Engineer: How does a nanobody grip a surface where acidic side chains, which are costly to strip of water, lie beside hydrophobic groups and exposed backbone? The target is a HicB-like antitoxin domain-containing protein from Nitrobacteraceae.

Target sequence: MPTYIALIQKDASGTFNVSFPDLPGVVTAGDTLDEAIAEAEETLEYAAEDWRNPDGSTGLPTPRTIEQLTSDPTFSDAADGGTIVEIDYEAAEQP

Starting nanobody: EVQLVESGGGVVQPGGSLRLSCAASGFTISTNAMYWYRQAAGIERELIASIFSGGSTKYVKSVKGRFTISRDNSENTMYLQMNSLRAEDTGLYYCAKGKRDGGQPVIDPRGRPDYWGQGTLVTVSS

A model of the two together, with the target as the first chain:
């Protein structure tokens, strides 16, 4: 089961902002950490519906592992002081 | 060229209903995230409803349960059914096509869509 990394960072207004390192342009937010996690799970499904791969298929790209991401300075700098959440995602059971 | 044309706005009493339409051309609505935004005077445009390529929908709390986004893919047209209208629903309503960057979707509730329609005015007053 693929696992996608969500980075959750609380801003100055108290909002928990969500980004996905492997899904640039896909973001959401919540008023609490729990809400942000729920929004992250929901938003991943929406991204999967709209994601177009180079071969014309739909569905999310292969995610990087947490080990691969923590080796990337861009991710490590962005993640400083934030919360890393692993979200398991499986495409809907449809042909 | 991409065009989005909203219609169906008007003046309605509190508690009333309206159905907005968004006729799209230049792209296929069923393969893009599509949105309704509204803008009251002196306020930034607010995302209120979303429909994604697979048909999943999402609403902001202020309209959830009262508004229903839908689409007719054969007519390339999106709709917003607005029920139990309130004075605070007054504003310009825009349909919008979700942005793509290099073919990939941009999904950002606070971001900017690719294209907007011209807007249709909804006035809720007694």
């Amino acid at each position: 089961m693929p696992t996608y990394i969500a980075l959750i960072q609380k801003d100055a207004s108290g909002t928990f902002n969500v980004s996905f390192p492997d899904l640039p342009g896909v973001v959401t937010a919540g008023d609490t950490l729990d809400e942000a996690i729920a929004e992250a799970e929901e938003t991943l499904e929406y991204a999967a519906e709209d994601w177009r791969n180079p071969d014309g298929s739909t569905g999310l790209p292969t995610p990087r592992t947490i080990e691969q991401l923590t080796s990337d300075p861009t991710f490590s700098d962005a993640a400083d002081g934030g919360t890393i959440v692993e979200i398991d995602y499986e495409a809907a059971e449809q042909p | 060229e991409v065009q989005l044309v909203e219609s169906g706005g008007g003046v309605v009493q509190p508690g009333g209903s309206l159905r907005l339409s968004c006729a799209a051309s230049g792209f296929t609505i069923s393969t893009n995230a599509m949105y309704w935004y509204r803008q009251a005077a002196g306020i930034e445009r607010e995302l209120i409803a979303s429909i994604f390529s697979g048909g999943s929908t999402k609403y902001v709390k202020s309209v959830k349960g009262r508004f229903t986004i839908s689409r007719d893919n054969s007519e390339n047209t999106m709709y917003l059914q607005m029920n139990s209208l309130r004075a605070e629903d007054t504003g310009l309503y825009y349909c919008a096509k979700g942005k793509r960057d290099g073919g990939q979707p941009v999904i950002d509730p606070r971001g900017r869509p690719d294209y907007w329609g011209q807007g249709t005015l909804v006035t809720v007053s007694s």

Analyst: Every structure and outcome here is a computed prediction, not a laboratory measurement. Numbering runs sequentially along each chain, without an antibody scheme. Initially, the binder's CDR2 meets the target helix bearing Tyr46, Glu49 and Asp50, while CDR3 reaches both that helix and the strand at Val27.

Engineer: With the starting design as the current lead, does binding survive p.Ala33His plus p.Pro109Phe intact?

Analyst: No, predicted binding weakens sharply. Binder Ala33 in CDR1 makes a backbone hydrogen bond to target Asp50, and CDR3's Pro109 grazes target Val27 and Thr28. Both replacements add bulk, but the variant has no reliable placement, and neither can be blamed alone.

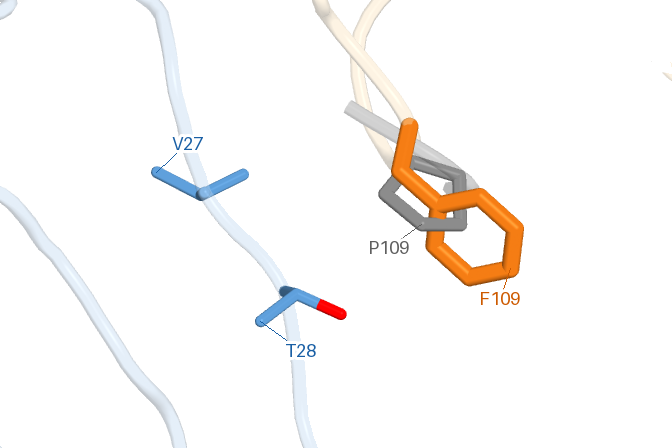
The p.Pro109Phe edit is overlaid on the earlier pose, with the old side chain gray, the new orange, and target Val27 and Thr28 blue. The close-ups each come from a single predicted structure, whose polar contacts are dashed; a bond that most other predictions lack is treated as absent in the text.

Engineer: Does the p.Lys58Tyr variant retain less affinity than the current lead?

Analyst: Yes, it is predicted to retain less. In CDR2, Lys58 forms salt bridges with target Glu39 and Glu42 and rests against Tyr46. Losing that charge pairing may matter here, although the tyrosine's position is uncertain.

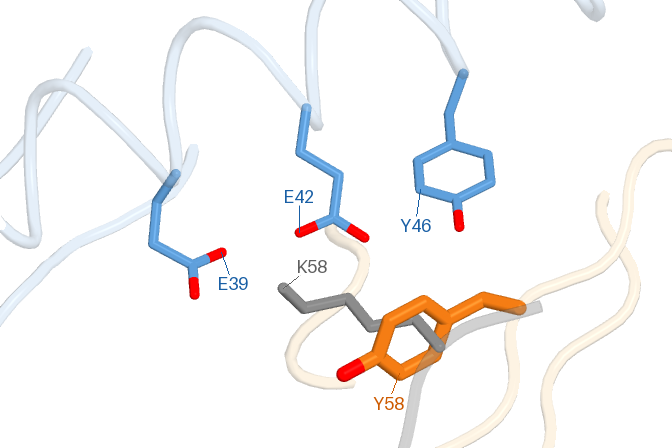
The p.Lys58Tyr edit appears with target Glu39, Glu42 and Tyr46.

Engineer: Does p.Ser53His lose or gain affinity?

Analyst: It loses a great deal of predicted affinity. Binder Ser53 nestles against target Asp50, hydrogen-bonding through both backbone and hydroxyl. A ring may be too large there, but no dependable pose confirms that.

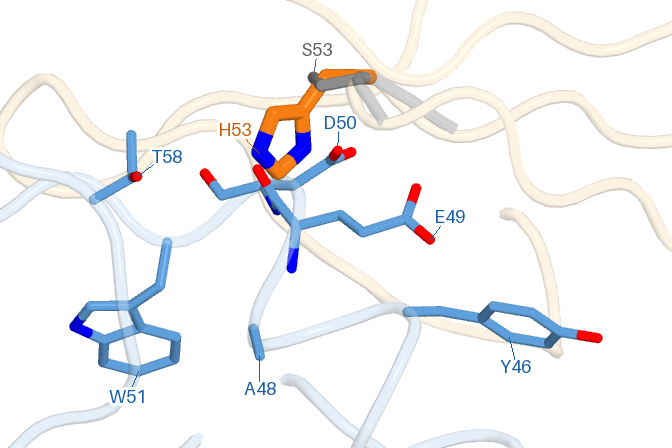
The p.Ser53His edit is overlaid on the earlier pose beside target Glu49, Asp50 and Trp51.

Engineer: Does binding withstand p.Ser56Asp with p.Gln104Tyr?

Analyst: No, modelled binding weakens. Binder Ser56 touches target Tyr46 and hydrogen-bonds to Glu49, while CDR3's Gln104 lies against target Trp51. Aspartate could repel that glutamate, but the geometry is unresolved and the tyrosine may contribute.

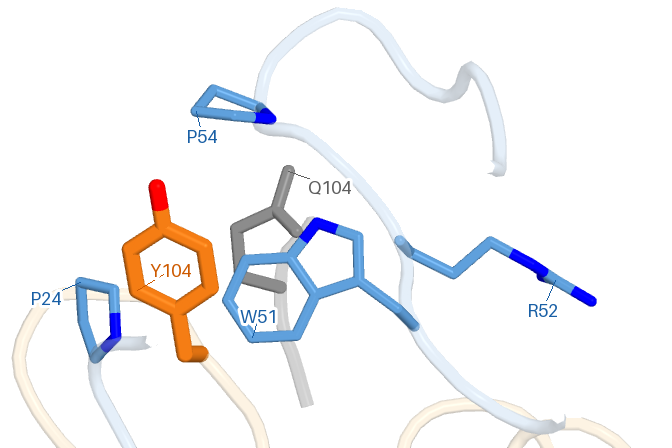
The p.Gln104Tyr edit appears with target Pro24, Trp51 and Arg52.

Engineer: Is affinity lower with p.Arg100Ile?

Analyst: Yes, computed affinity is lower. CDR3's Arg100 hydrogen-bonds to the backbone of target Asp50 and leans on target Arg52 despite their like charges. Isoleucine drops the bond and only brushes Arg52, and a new contact there from binder Pro105 apparently cannot compensate.

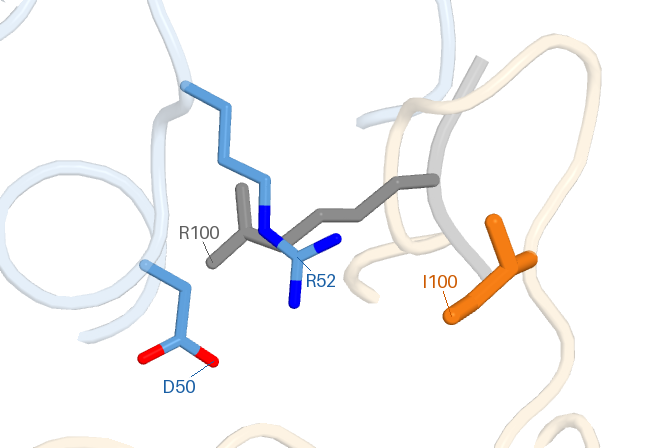
The p.Arg100Ile edit appears with target Asp50 and Arg52.

Engineer: Do p.Phe52Leu and p.Ser53Val together bring a loss or a gain?

Analyst: A large predicted loss, with no trustworthy pose. Binder Phe52 gives up the ring that meets target Tyr46, and binder Ser53 the hydroxyl that bonds to target Asp50. Either could be responsible.

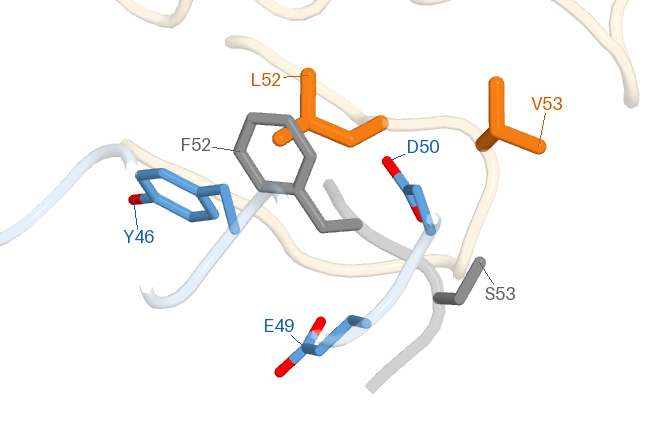
The p.Phe52Leu and p.Ser53Val edits appear with target Tyr46, Glu49 and Asp50.

Engineer: Does binding survive p.Phe52His plus p.Gly54Gln?

Analyst: Yes, it is predicted to stay about the same. Histidine keeps a ring against target Tyr46, reaches Glu49 and hydrogen-bonds to Asp50. Glutamine preserves glycine's backbone bond to target Glu49 and adds packing. The extra contacts bring no clear benefit, so the starting design remains the current lead.

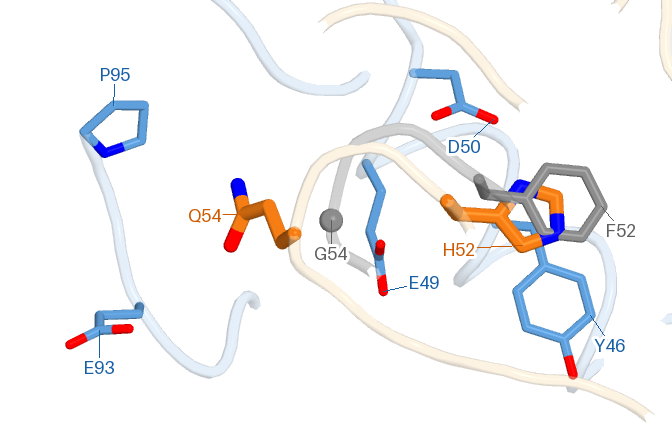
The p.Phe52His and p.Gly54Gln edits appear with target Tyr46, Glu49 and Asp50.

Engineer: Does the p.Ile107Val variant retain less affinity?

Analyst: Yes, far less in the prediction. CDR3's Ile107 pairs backbone to backbone with target Gly25 and Val27, while its side chain sits against Val26, Tyr46 and Ala47. Valine is just one carbon smaller yet yields no convincing placement, suggesting that this hydrophobic patch needs filling.

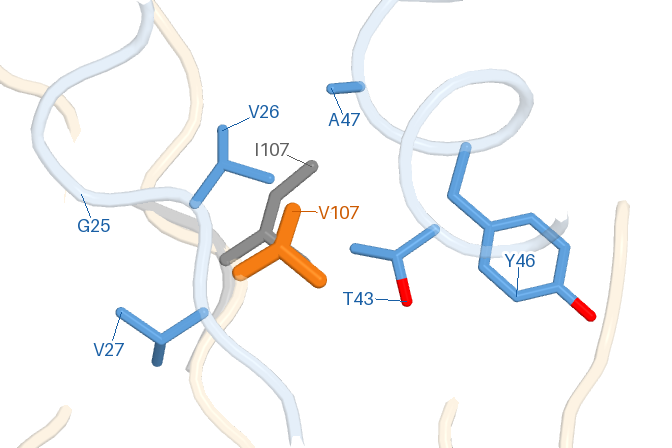
The p.Ile107Val edit appears with target Val26, Tyr46 and Ala47.

Engineer: Which way does p.Arg100Glu move affinity?

Analyst: Predicted affinity falls. Glutamate might seem suited to target Arg52, but it cannot donate arginine's hydrogen bond to the target backbone. The pose is uncertain, though that missing bond would fit the isoleucine result too.

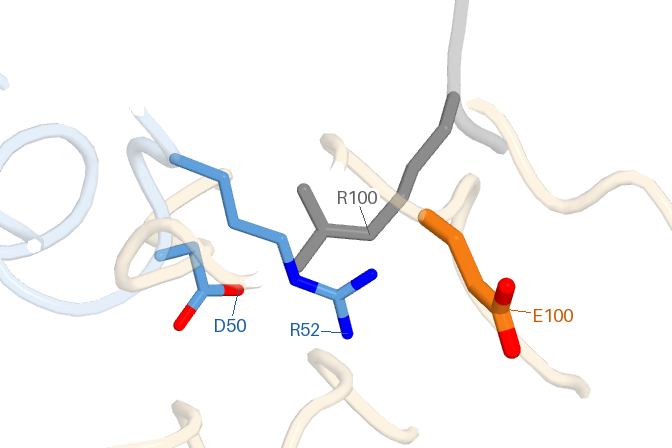
The p.Arg100Glu edit is overlaid on the earlier pose beside target Asp50 and Arg52.

Engineer: Does binding come through p.Ile107Phe intact?

Analyst: Yes, and it is predicted to improve, making this variant the current lead. Phenylalanine keeps the backbone pairing and hydrophobic contacts and extends to target Asp50, probably filling the site better. Elsewhere, binder Ser56 switches its hydrogen bond from target Glu49 to Asp50, and binder Lys58 loses its salt bridge to target Glu42.

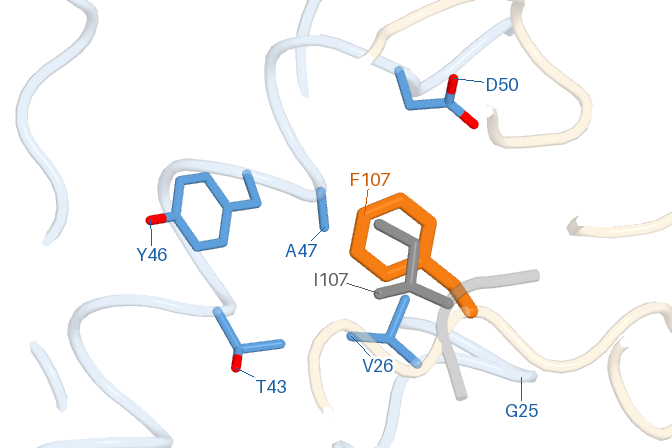
The p.Ile107Phe edit appears with target Val26, Tyr46, Ala47 and Asp50.

Engineer: Does p.Arg110Lys with p.Arg112Thr leave less affinity than this lead has?

Analyst: Yes, less is expected. In CDR3, Arg110 hydrogen-bonds to the backbone of target Ala29, and Arg112 to target Asn17 and the Thr28 backbone. Lysine makes only glancing contact and threonine nothing lasting. Arginine's branched set of donors probably matters, though the two effects cannot be separated.

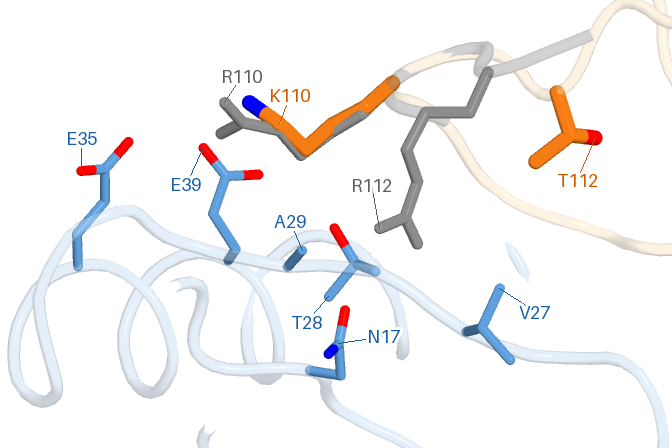
The p.Arg110Lys and p.Arg112Thr edits appear with target Asn17, Thr28 and Ala29.

Engineer: Does p.Phe107Trp lose or gain affinity?

Analyst: It loses heavily in the prediction. Tryptophan reaches target Trp51 and hydrogen-bonds to Asp50, but forfeits the backbone pairing with Val27. CDR2 gains some side-chain contacts while losing backbone bonds to target Asp50 and Arg52. The larger ring seems to disturb how both loops sit.

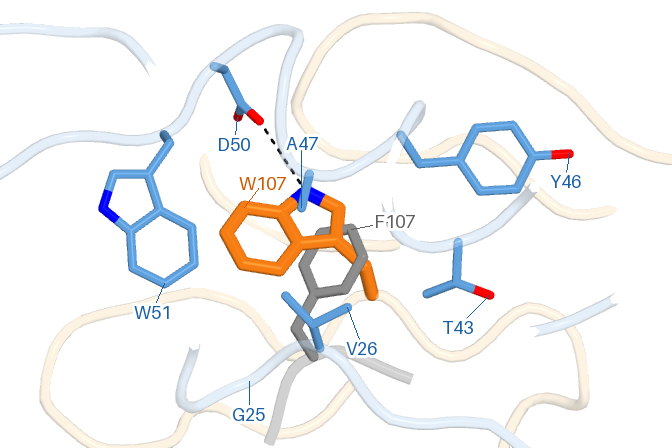
The p.Phe107Trp edit appears with target Gly25, Tyr46, Asp50 and Trp51.

Engineer: Does binding survive p.Ser56Tyr plus p.Lys58Leu intact?

Analyst: Yes, and modelled binding improves greatly. Tyrosine gives up serine's side-chain bond to target Asp50 but keeps the backbone one, and spreads across Tyr46, Glu49 and Asp50. Binder Lys58 by now only rests against target Tyr46, which leucine does without a charge. Broader nonpolar contact may explain the gain, but the credit belongs to the pair. Both join Phe107 in the current lead.

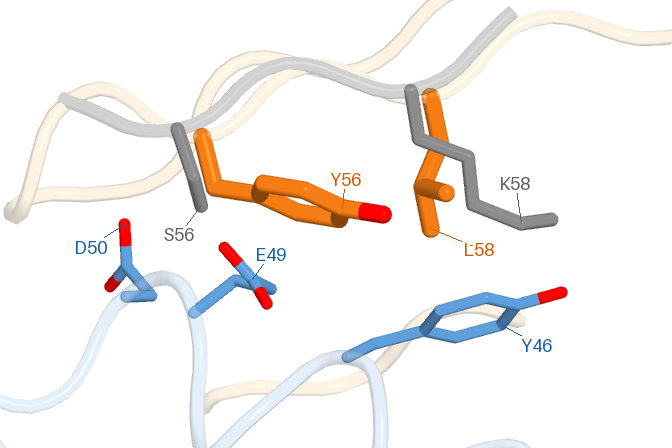
The p.Ser56Tyr and p.Lys58Leu edits appear with target Tyr46, Glu49 and Asp50.

Engineer: Does the p.Phe107Ala variant retain less affinity?

Analyst: Yes, much less is predicted, and no reliable pose emerges. A methyl group presumably cannot replace a ring spanning target Val26, Thr43, Tyr46, Ala47 and Asp50.

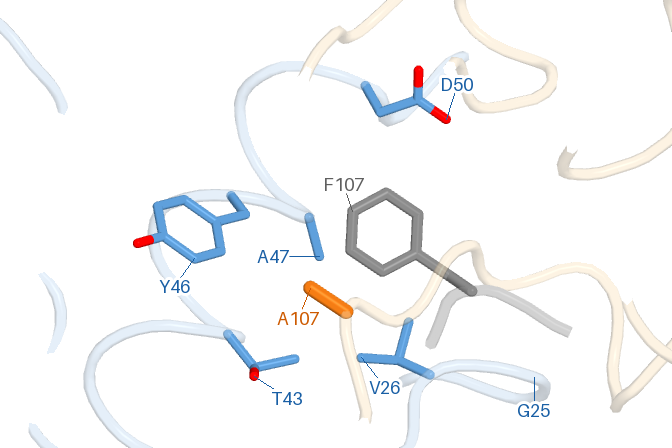
The p.Phe107Ala edit is overlaid on the earlier pose beside target Val26, Thr43 and Tyr46.

Engineer: Is p.Arg112Leu a loss or a gain?

Analyst: A large loss of computed affinity. Leucine cannot make arginine's hydrogen bonds to target Asn17 and Thr28, and merely skims Ser19, Gly25 and Val27. The binder shifts, with its Pro109 leaving target Tyr46 and its Arg110 losing a salt bridge to target Glu35.

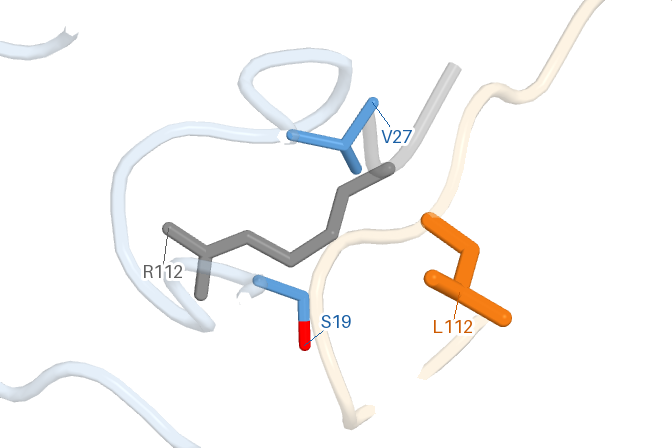
The p.Arg112Leu edit appears with target Ser19 and Val27, the old binder overlaid on the new pose.

Engineer: Does binding withstand p.Arg112Ile?

Analyst: No, predicted binding weakens severely. The variant cannot be placed with confidence, but isoleucine also lacks side-chain donors, supporting the inference that binder Arg112 anchors CDR3 to the target's strands.

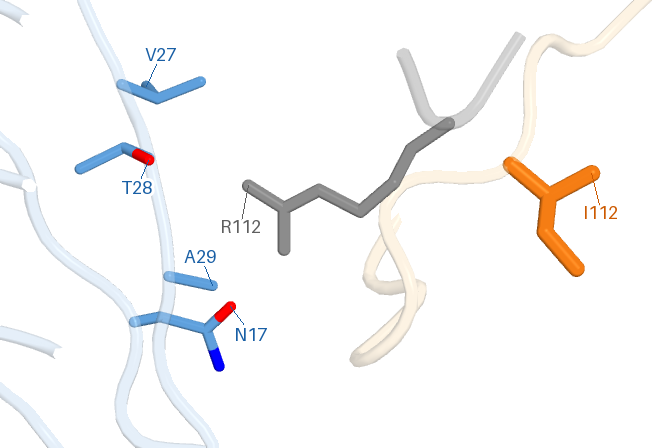
The p.Arg112Ile edit is overlaid on the earlier pose beside target Asn17 and Thr28.

Engineer: Which design is best overall?

Analyst: The one carrying p.Ser56Tyr, p.Lys58Leu and p.Ile107Phe. It is predicted to bind far better than the start, with a confidently modelled interface.

Final sequence: EVQLVESGGGVVQPGGSLRLSCAASGFTISTNAMYWYRQAAGIERELIASIFSGGYTLYVKSVKGRFTISRDNSENTMYLQMNSLRAEDTGLYYCAKGKRDGGQPVFDPRGRPDYWGQGTLVTVSS

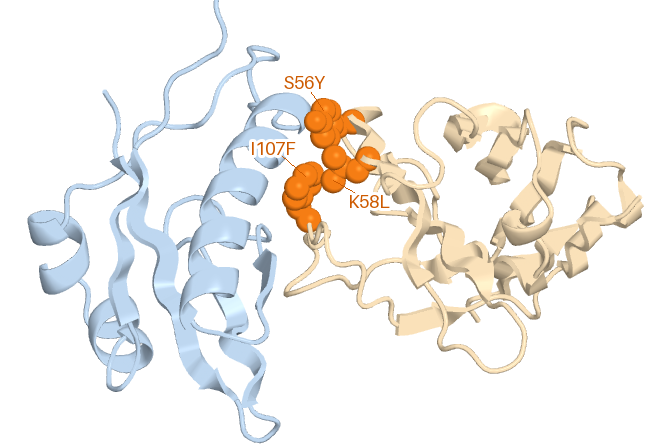
The final complex shows the target in pale blue and the binder in pale orange, with changed side chains as orange spheres.

Engineer: What does this target want from a binder?

Analyst: The predictions favor phenylalanine at binder position 107, lying between target Val26 and the helix, with its backbone paired to Gly25 and Val27. In CDR2, they favor aromatic Tyr56 together with aliphatic Leu58 against target Tyr46, while the backbone of binder residues 54 to 56 bonds to target Asp50. They also favor arginine at binder position 112, for target Asn17 and Thr28, and less certainly at 110, for target Glu35 and Glu39.

They argue against smaller side chains or tryptophan at binder position 107, aliphatic residues at 112, and isoleucine or glutamate at 100. On the starting design, they also disfavor enlarging Ser53 or placing tyrosine at 58.